The starting design is a 63-residue minibinder that threads one strand between two strands of its target, a methyltransferase type 11 domain-containing protein, and rests two helices against the surrounding surface.

The binder: MKTKQEKLEEEFAEVLVKLIKLIEKKFDISKVKIAIIIWSNSPIIKRDIDNLGNSERVVLSID

The target: MTLLDISTRQLRTVRELAKREGLRIRFVHGDMRDLSRFKPETFDLVWHCHSLVFVREAARVIREVARVLAPGGTYVLSTMHPTTLRLYGTYRDGGWRPRTSYFDDAAVPHSTVEDATWDFGETKVYAPTIEFGHTFETIVNALSGAGLVTDGLWEFSPNPPDPKAAPGSDDHLEMLFPAFIEVRARKPKSP

The two are predicted to dock like this:
Amino acid sequence: MTLLDISTRQLRTVRELAKREGLRIRFVHGDMRDLSRFKPETFDLVWHCHSLVFVREAARVIREVARVLAPGGTYVLSTMHPTTLRLYGTYRDGGWRPRTSYFDDAAVPHSTVEDATWDFGETKVYAPTIEFGHTFETIVNALSGAGLVTDGLWEFSPNPPDPKAAPGSDDHLEMLFPAFIEVRARKPKSP
Amino acid sequence: MKTKQEKLEEEFAEVLVKLIKLIEKKFDISKVKIAIIIWSNSPIIKRDIDNLGNSERVVLSID
Repeated sequence: MTLLDISTRQLRTVRELAKREGLRIRFVHGDMRDLSRFKPETFDLVWHCHSLVFVREAARVIREVARVLAPGGTYVLSTMHPTTLRLYGTYRDGGWRPRTSYFDDAAVPHSTVEDATWDFGETKVYAPTIEFGHTFETIVNALSGAGLVTDGLWEFSPNPPDPKAAPGSDDHLEMLFPAFIEVRARKPKSP
Repeated sequence: MKTKQEKLEEEFAEVLVKLIKLIEKKFDISKVKIAIIIWSNSPIIKRDIDNLGNSERVVLSID
């Protein structure tokens, strides 16, 4: 099993835990936009955890995944729900008030000052998260354009509905609209 | 004493290892070559951990 992450710090943390748990994992420091270190048709399954929103180049990422998939291989992609992403933090005057267009490819800031501030003990560093709203059109057409066949899409939220969720909280939004999508796509077997 | 970020990084790692174990239970990794692609935020926030944990539901439902 191979694990690819951009964060060397997080790879170190996961490596230490995996060693204690007796897991054998190949750790790779890399950018999902450039999988050139892997030969074509290397993997039977690519599991893409929620991260596509952190890059603008969704179609490039999907093409790279399709290249490294073996014929008959499976791609599982988890990402933010393209519509719901536009609603976080927009609650005002008893309603959700979108502030960015679904059709606008501009990056969406997704951090409070508290969420964006790193605590290193004696120092704190402000580092906001930037998210790119990839539309359903962008995702579906990128998958098809890479020669992958979509055979499943699931919409869900992380927690059961909470009728006591505070108005305008993430929990409140996520009981009204799904937080995430998961897409399953197949690379055709060679003719 | 661990910082708030260090605690979140450890929680993220724990959820990721749990997911890896579920994948290894479902697939014969001696025959199936699997890649996991993540992009760990800097900093890690609670939503990143929740997003990762939601993949468990899909692993259990595949097939």

All structures and binding outcomes here are computed, not measured. The binder's strand, residues 34 to 38, pairs through its backbone with target T2 and L4 along one edge and target L45, W47 and C49 along the other. Its first helix follows the target helix from R9 to E21, and its second lies across target H50, F156 and F180. Each mutant is compared with the template, meaning the best design so far.

The first mutant carries I34W and I37M in the strand, where I34 touches target M1 and L45, and I37 touches target M32, V46 and H48. For this mutant, the predicted binding is little different, so the template stays. W34 keeps the same neighbours, while M37 trades target M32 for L35 and V65. The backbone pairing survives, which probably explains why the changes are tolerated.

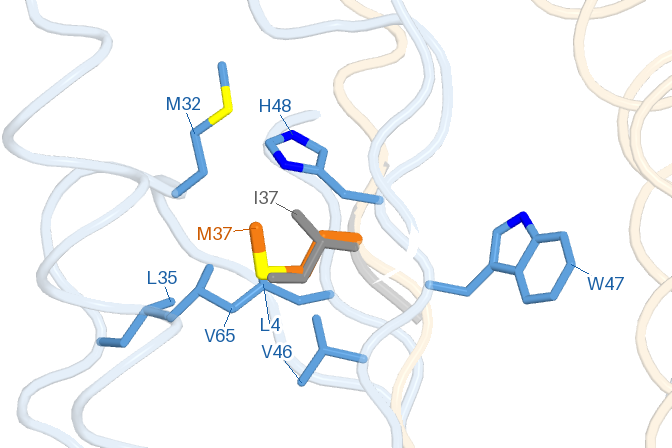
I37M is shown with the old side chain in gray, the new one in orange, and target residues including M32, L35 and V65 in blue. Only one of the repeated predictions is pictured each time, with dashes for its possible hydrogen bonds; only those that persist from model to model count as bonds in the text.

Next come K4R, I29L, A35E and I44H. Of the old residues only A35 is well engaged, lying against target F43 and pairing with target L45 and W47. This mutant is predicted to bind far worse and is dropped. The binder shifts, H44 settles against target H50, M80 and F180, and E35 takes over the partners of I34. I suspect the strand slips because a carboxylate fits badly in the alanine's hydrophobic site, though any of the four substitutions could contribute.

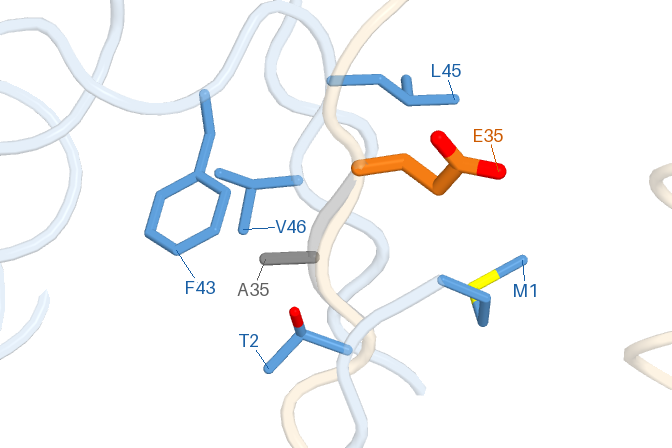
A35E is shown with target M1, T2, F43 and L45.

Q5E, E24S, S42K and R47K change three loosely engaged positions along with R47, which reaches from the second helix to target H110 and E131. With these substitutions, the modelled binding is essentially undisturbed, and none is kept. E5 meets target W118 to F120, K42 meets target F54, and K47 forms salt bridges with target D170 and E174. The new contacts may simply offset the lost ones.

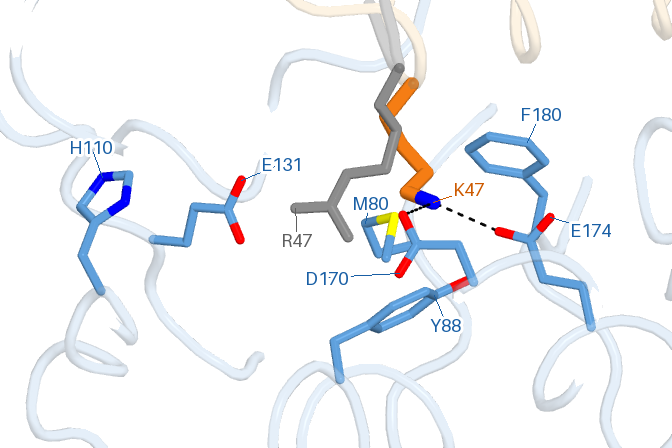
R47K is shown with target H110, E131, D170 and E174.

Another mutant combines F12L, I34V, W39D and N41D. F12 rests on target Q10 and I34 on target M1 and L45. In the loop after the strand, W39 covers target I6, M32, S51, F54 and V55, and N41 also touches that F54. With these four on the binder, predicted binding goes up, and this becomes the template. L12 and V34 retain the old contacts, D41 only grazes the target, and binder N51 gains a hydrogen bond to target S78. D39 stays against target I6, M32 and F54 but sits near the like charge of target D5, so the contacts don't readily explain the gain.

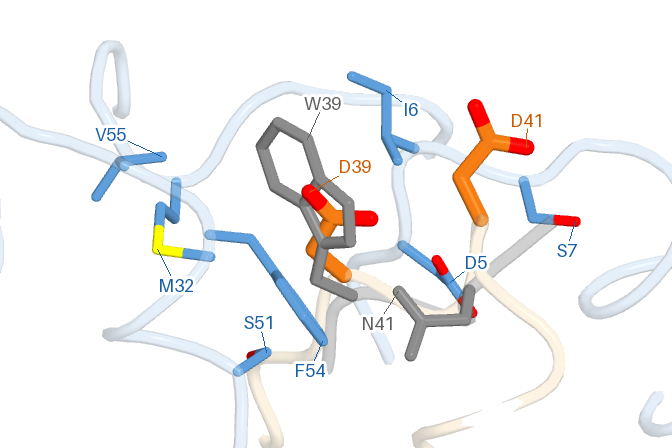
W39D and N41D are shown with target D5, I6, M32 and F54.

K33L and N54V are tried on this template. K33, just before the strand, lies against target F43 and pairs with the backbone of target D44 and L45, while N54 touches target F156 and hydrogen-bonds to target E182. Here the pair lowers predicted binding sharply and is discarded. V54 loses the hydrogen bond. L33 tucks against target F38, F43 and V46 and takes the backbone partners of A35, suggesting that a hydrophobic side chain here pulls the strand out of register.

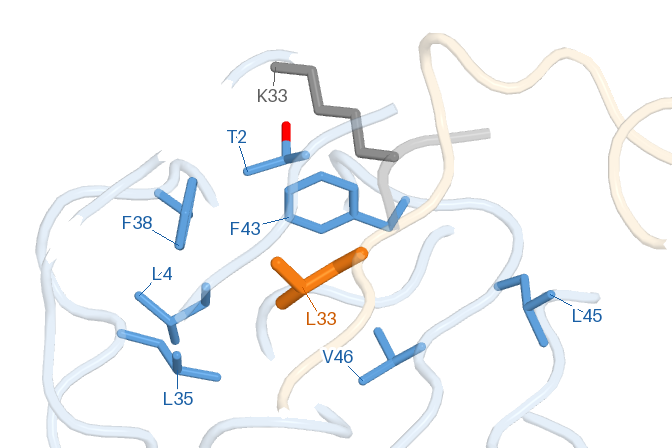
K33L is shown with target F38, F43, L45 and V46, the old binder overlaid on the new pose.

L19Y changes a first-helix residue that leans on target W47, and R47K changes one with no steady contact in this template. For this mutant, the interface is predicted to be weaker, so neither is kept. Y19 still meets target W47 and K47 finds target D170, but binder V58 leaves target W47 and binder N51 lets go of target S78. Crowding by the larger ring is plausible, though it isn't tested alone.

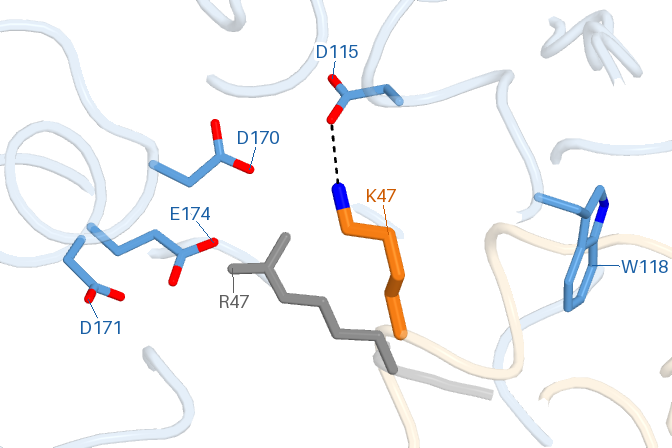
R47K is shown with target D115, W118, D170 and E174.

Now take E9N, A13K, S42V and N51D. E9 forms a salt bridge with target R9, A13 sits against target T13 and V14, S42 grazes target F54 and T129, and N51 hydrogen-bonds to target S78. The upshot is much poorer predicted binding, and the template stands. N9 bonds to target Q10 without the salt bridge, K13 reaches target L17, V42 touches target F54, and D51 merely rests on target F180. Losing two polar anchors is a reasonable explanation, perhaps compounded by a long lysine between the helices.

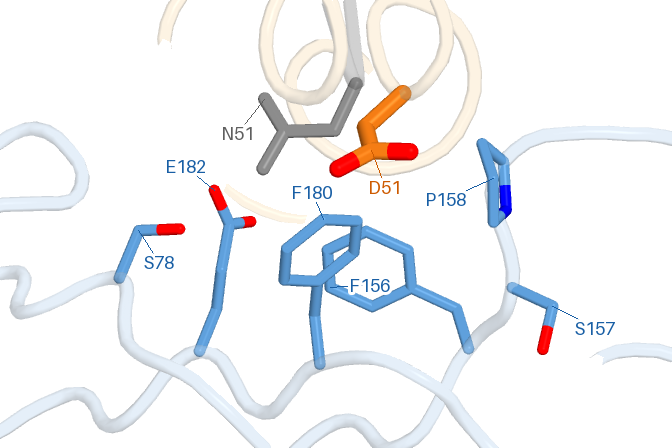
N51D is shown with target S78, F156, F180 and E182.

I38V and S42K alter the end of the strand, where I38 touches target D5 and C49, and the loop serine that skims target F54 and T129. With this pair, the predicted interaction is reinforced, and both pass into the template. V38 keeps its contacts, while K42 now lies against target F54 and T129, and binder R47 gains target F180. Lysine's long aliphatic stem may cover surface that serine hardly reaches. However, S42K was also in an earlier neutral mutant, so the valine or the changed background may matter.

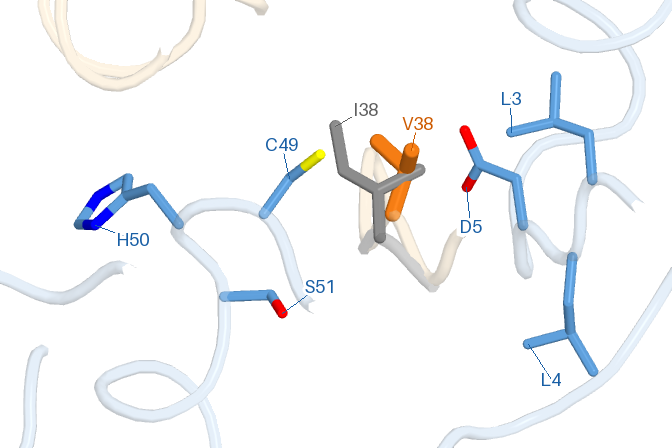
I38V is shown with target L4, D5 and C49.

K21R and K33L replace the lysine that meets target E21 and L23 and the one beside target F43. With both on the binder, computed binding is far down, and they are dropped. The pose moves, R21 exchanges its salt bridge for a hydrogen bond to the backbone of target E21, and L33 again pairs with target L45 and W47. Seeing the same slip with a different companion makes K33L the likely cause.

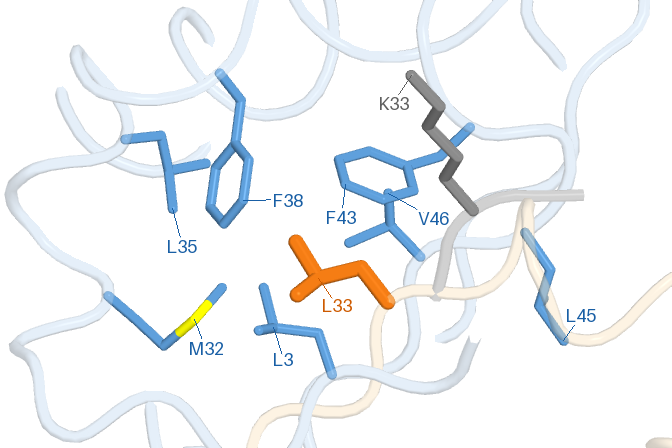
K33L is shown among target F38, F43, L45 and V46, with the old binder superposed on the new pose.

In the mutant with Q5L, K42R, P43E and L52R, the main contacts at stake are K42 on target F54 and T129 and P43 on target W118, since Q5 and L52 only brush the target. Here the substitutions greatly lower predicted binding, and none is retained. L5 finds target F120, but R42 keeps only target F54, E43 leaves target W118, and R52 has no stable partner. The loop may need proline's rigidity, or arginine may be unwelcome near target W47 and C49.

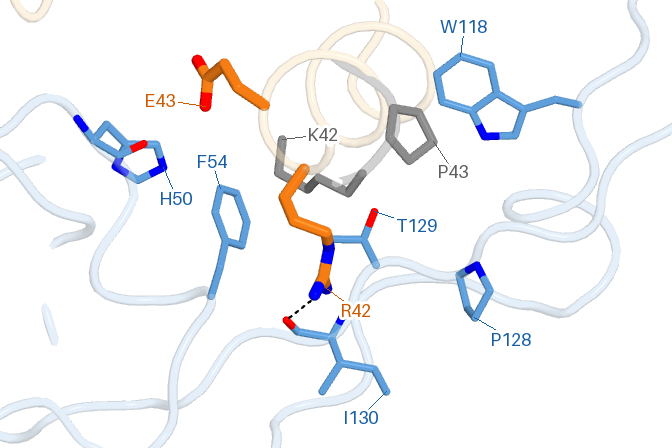
K42R and P43E are shown with target H50, F54, W118 and T129.

V17I and N51M affect one helix each. V17 touches target L17 and L23, while N51 hydrogen-bonds to target S78 and the backbone of target H50. For this mutant, the modelled interface is far weaker, and the template is unchanged. I17 adds target A18, and M51 spreads over target H50, S78, T79, M80 and F180 without any hydrogen bonds. Extra packing apparently cannot replace the amide's polar contacts.

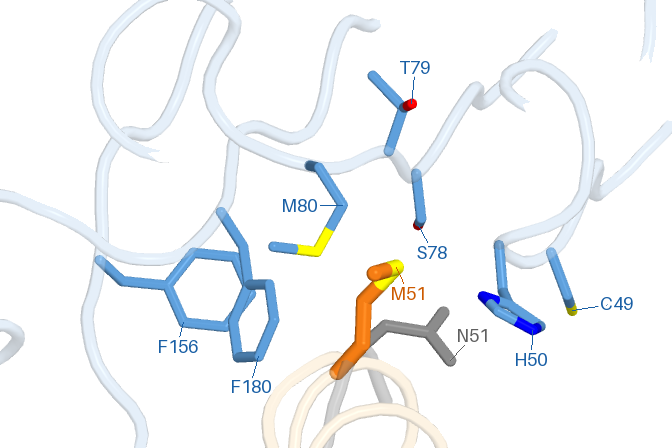
N51M is shown with target H50, S78, M80 and F180.

E9Q, A13G, R47Y and D50E come together. E9 and R47 form salt bridges with target R9 and E131 respectively, A13 faces target T13 and V14, and D50 touches target P158 and F180. This one is expected to bind far worse and is set aside. The binder repositions, both salt bridges vanish, Y47 lies against target W118, P158 and F180, and G13 and E50 make only glancing contact. Lost charge pairing and a helix loosened by glycine could both contribute.

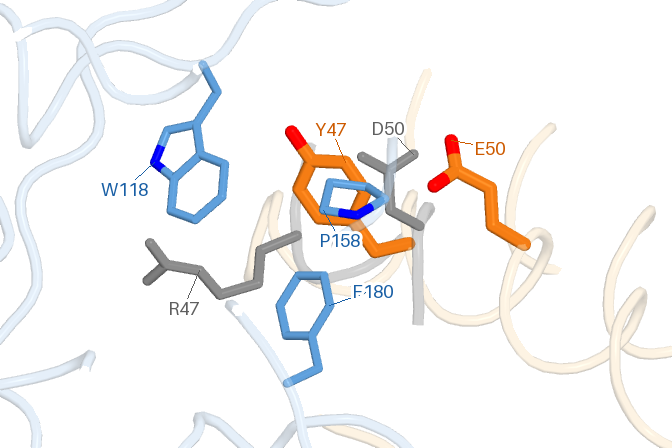
R47Y and D50E are shown with target W118, P158 and F180, the old binder overlaid on the new pose.

R47K and S55A both lie in the second helix, where R47 meets target H50, M80, F180 and E131, and S55 rests on target W47. With these two, predicted binding is about unchanged, so the template stays. K47 keeps target M80 and F180 and moves its salt bridge to target D170, while A55 packs as the serine does. Either cation seems workable here, and the hydroxyl looks dispensable.

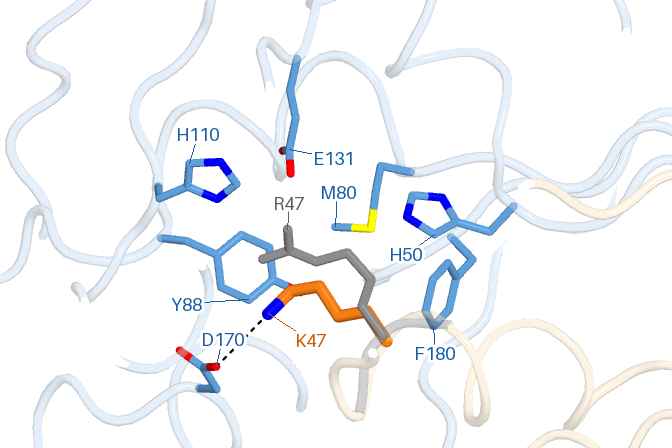
R47K is shown with target M80, Y88, E131, D170 and F180.

V17I is then paired with S55A, revisiting the contacts with target L17 and L23 and with target W47. With these on the binder, predicted binding is roughly flat, and neither is adopted. I17 again adds target A18, and A55 stays on the tryptophan. Because isoleucine is tolerated here, N51M probably accounts for the large loss when it accompanies V17I.

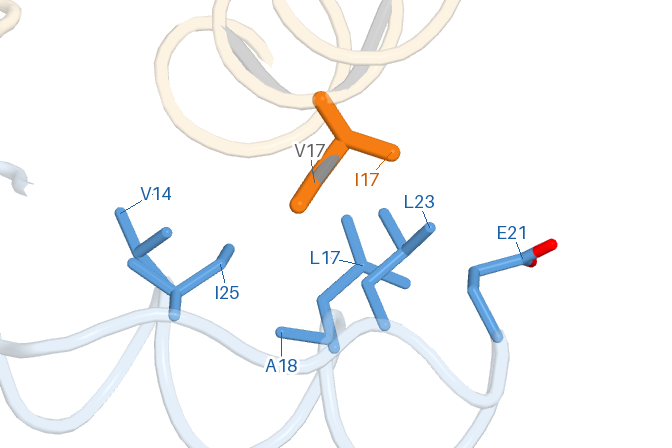
V17I is shown with target L17, A18 and L23.

F27W, K33P, R47A and R57K replace residues that respectively graze target L45, lie against target F43, bridge to target E131 and rest on target W154. Here the combination lowers computed binding greatly and is discarded. W27 settles on target L45 and P33 stays in register, but A47 and K57 lose steady contact, and binder D50 leaves target P158 and F180. That points to a weakened second-helix interface, although no single substitution is isolated.

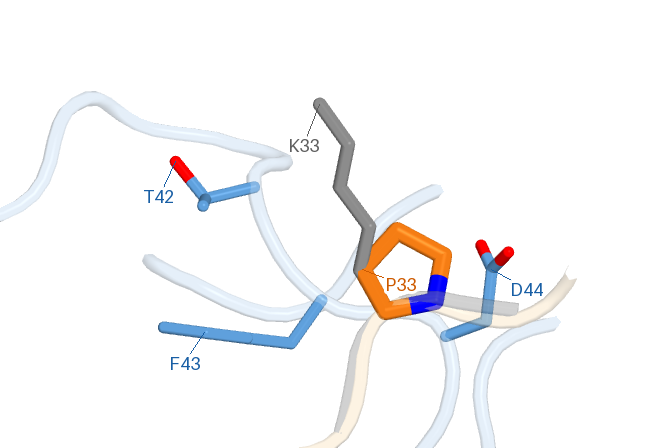
K33P is shown with target T42, F43 and D44.

The best design overall carries F12L, I34V, I38V, W39D, N41D and S42K. It is predicted to bind far better than the start, and its interface is modelled with confidence.

Its sequence: MKTKQEKLEEELAEVLVKLIKLIEKKFDISKVKVAIIVDSDKPIIKRDIDNLGNSERVVLSID

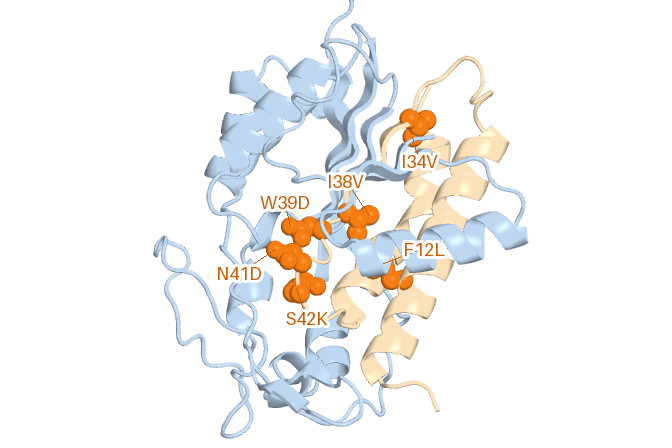
The final complex shows the target in pale blue and the binder in pale orange, with side chains that differ from the start as orange spheres.

The predictions favor a binder whose strand stays in register between target T2 to L4 and L45 to C49. That means hydrophobic side chains from 34 to 38, with some freedom of size at 34 and 37, alanine at 35, and lysine just ahead at 33. The following loop does best with D39, D41, lysine at 42 over target F54 and proline at 43 against target W118, though none of these is tested alone.

In the binder's first helix, the favored pattern is glutamate at 9 facing target R9, alanine at 13, valine or isoleucine at 17, leucine at 19, and lysine at 21 facing target E21. In the second, it is a long cation at 47, asparagine at 51 to hydrogen-bond with target H50 and S78, and a small residue at 55. The models argue most clearly against leucine at 33 and against replacing N51, and more tentatively against a charge at 35 or giving up the salt bridges at 9 and 47.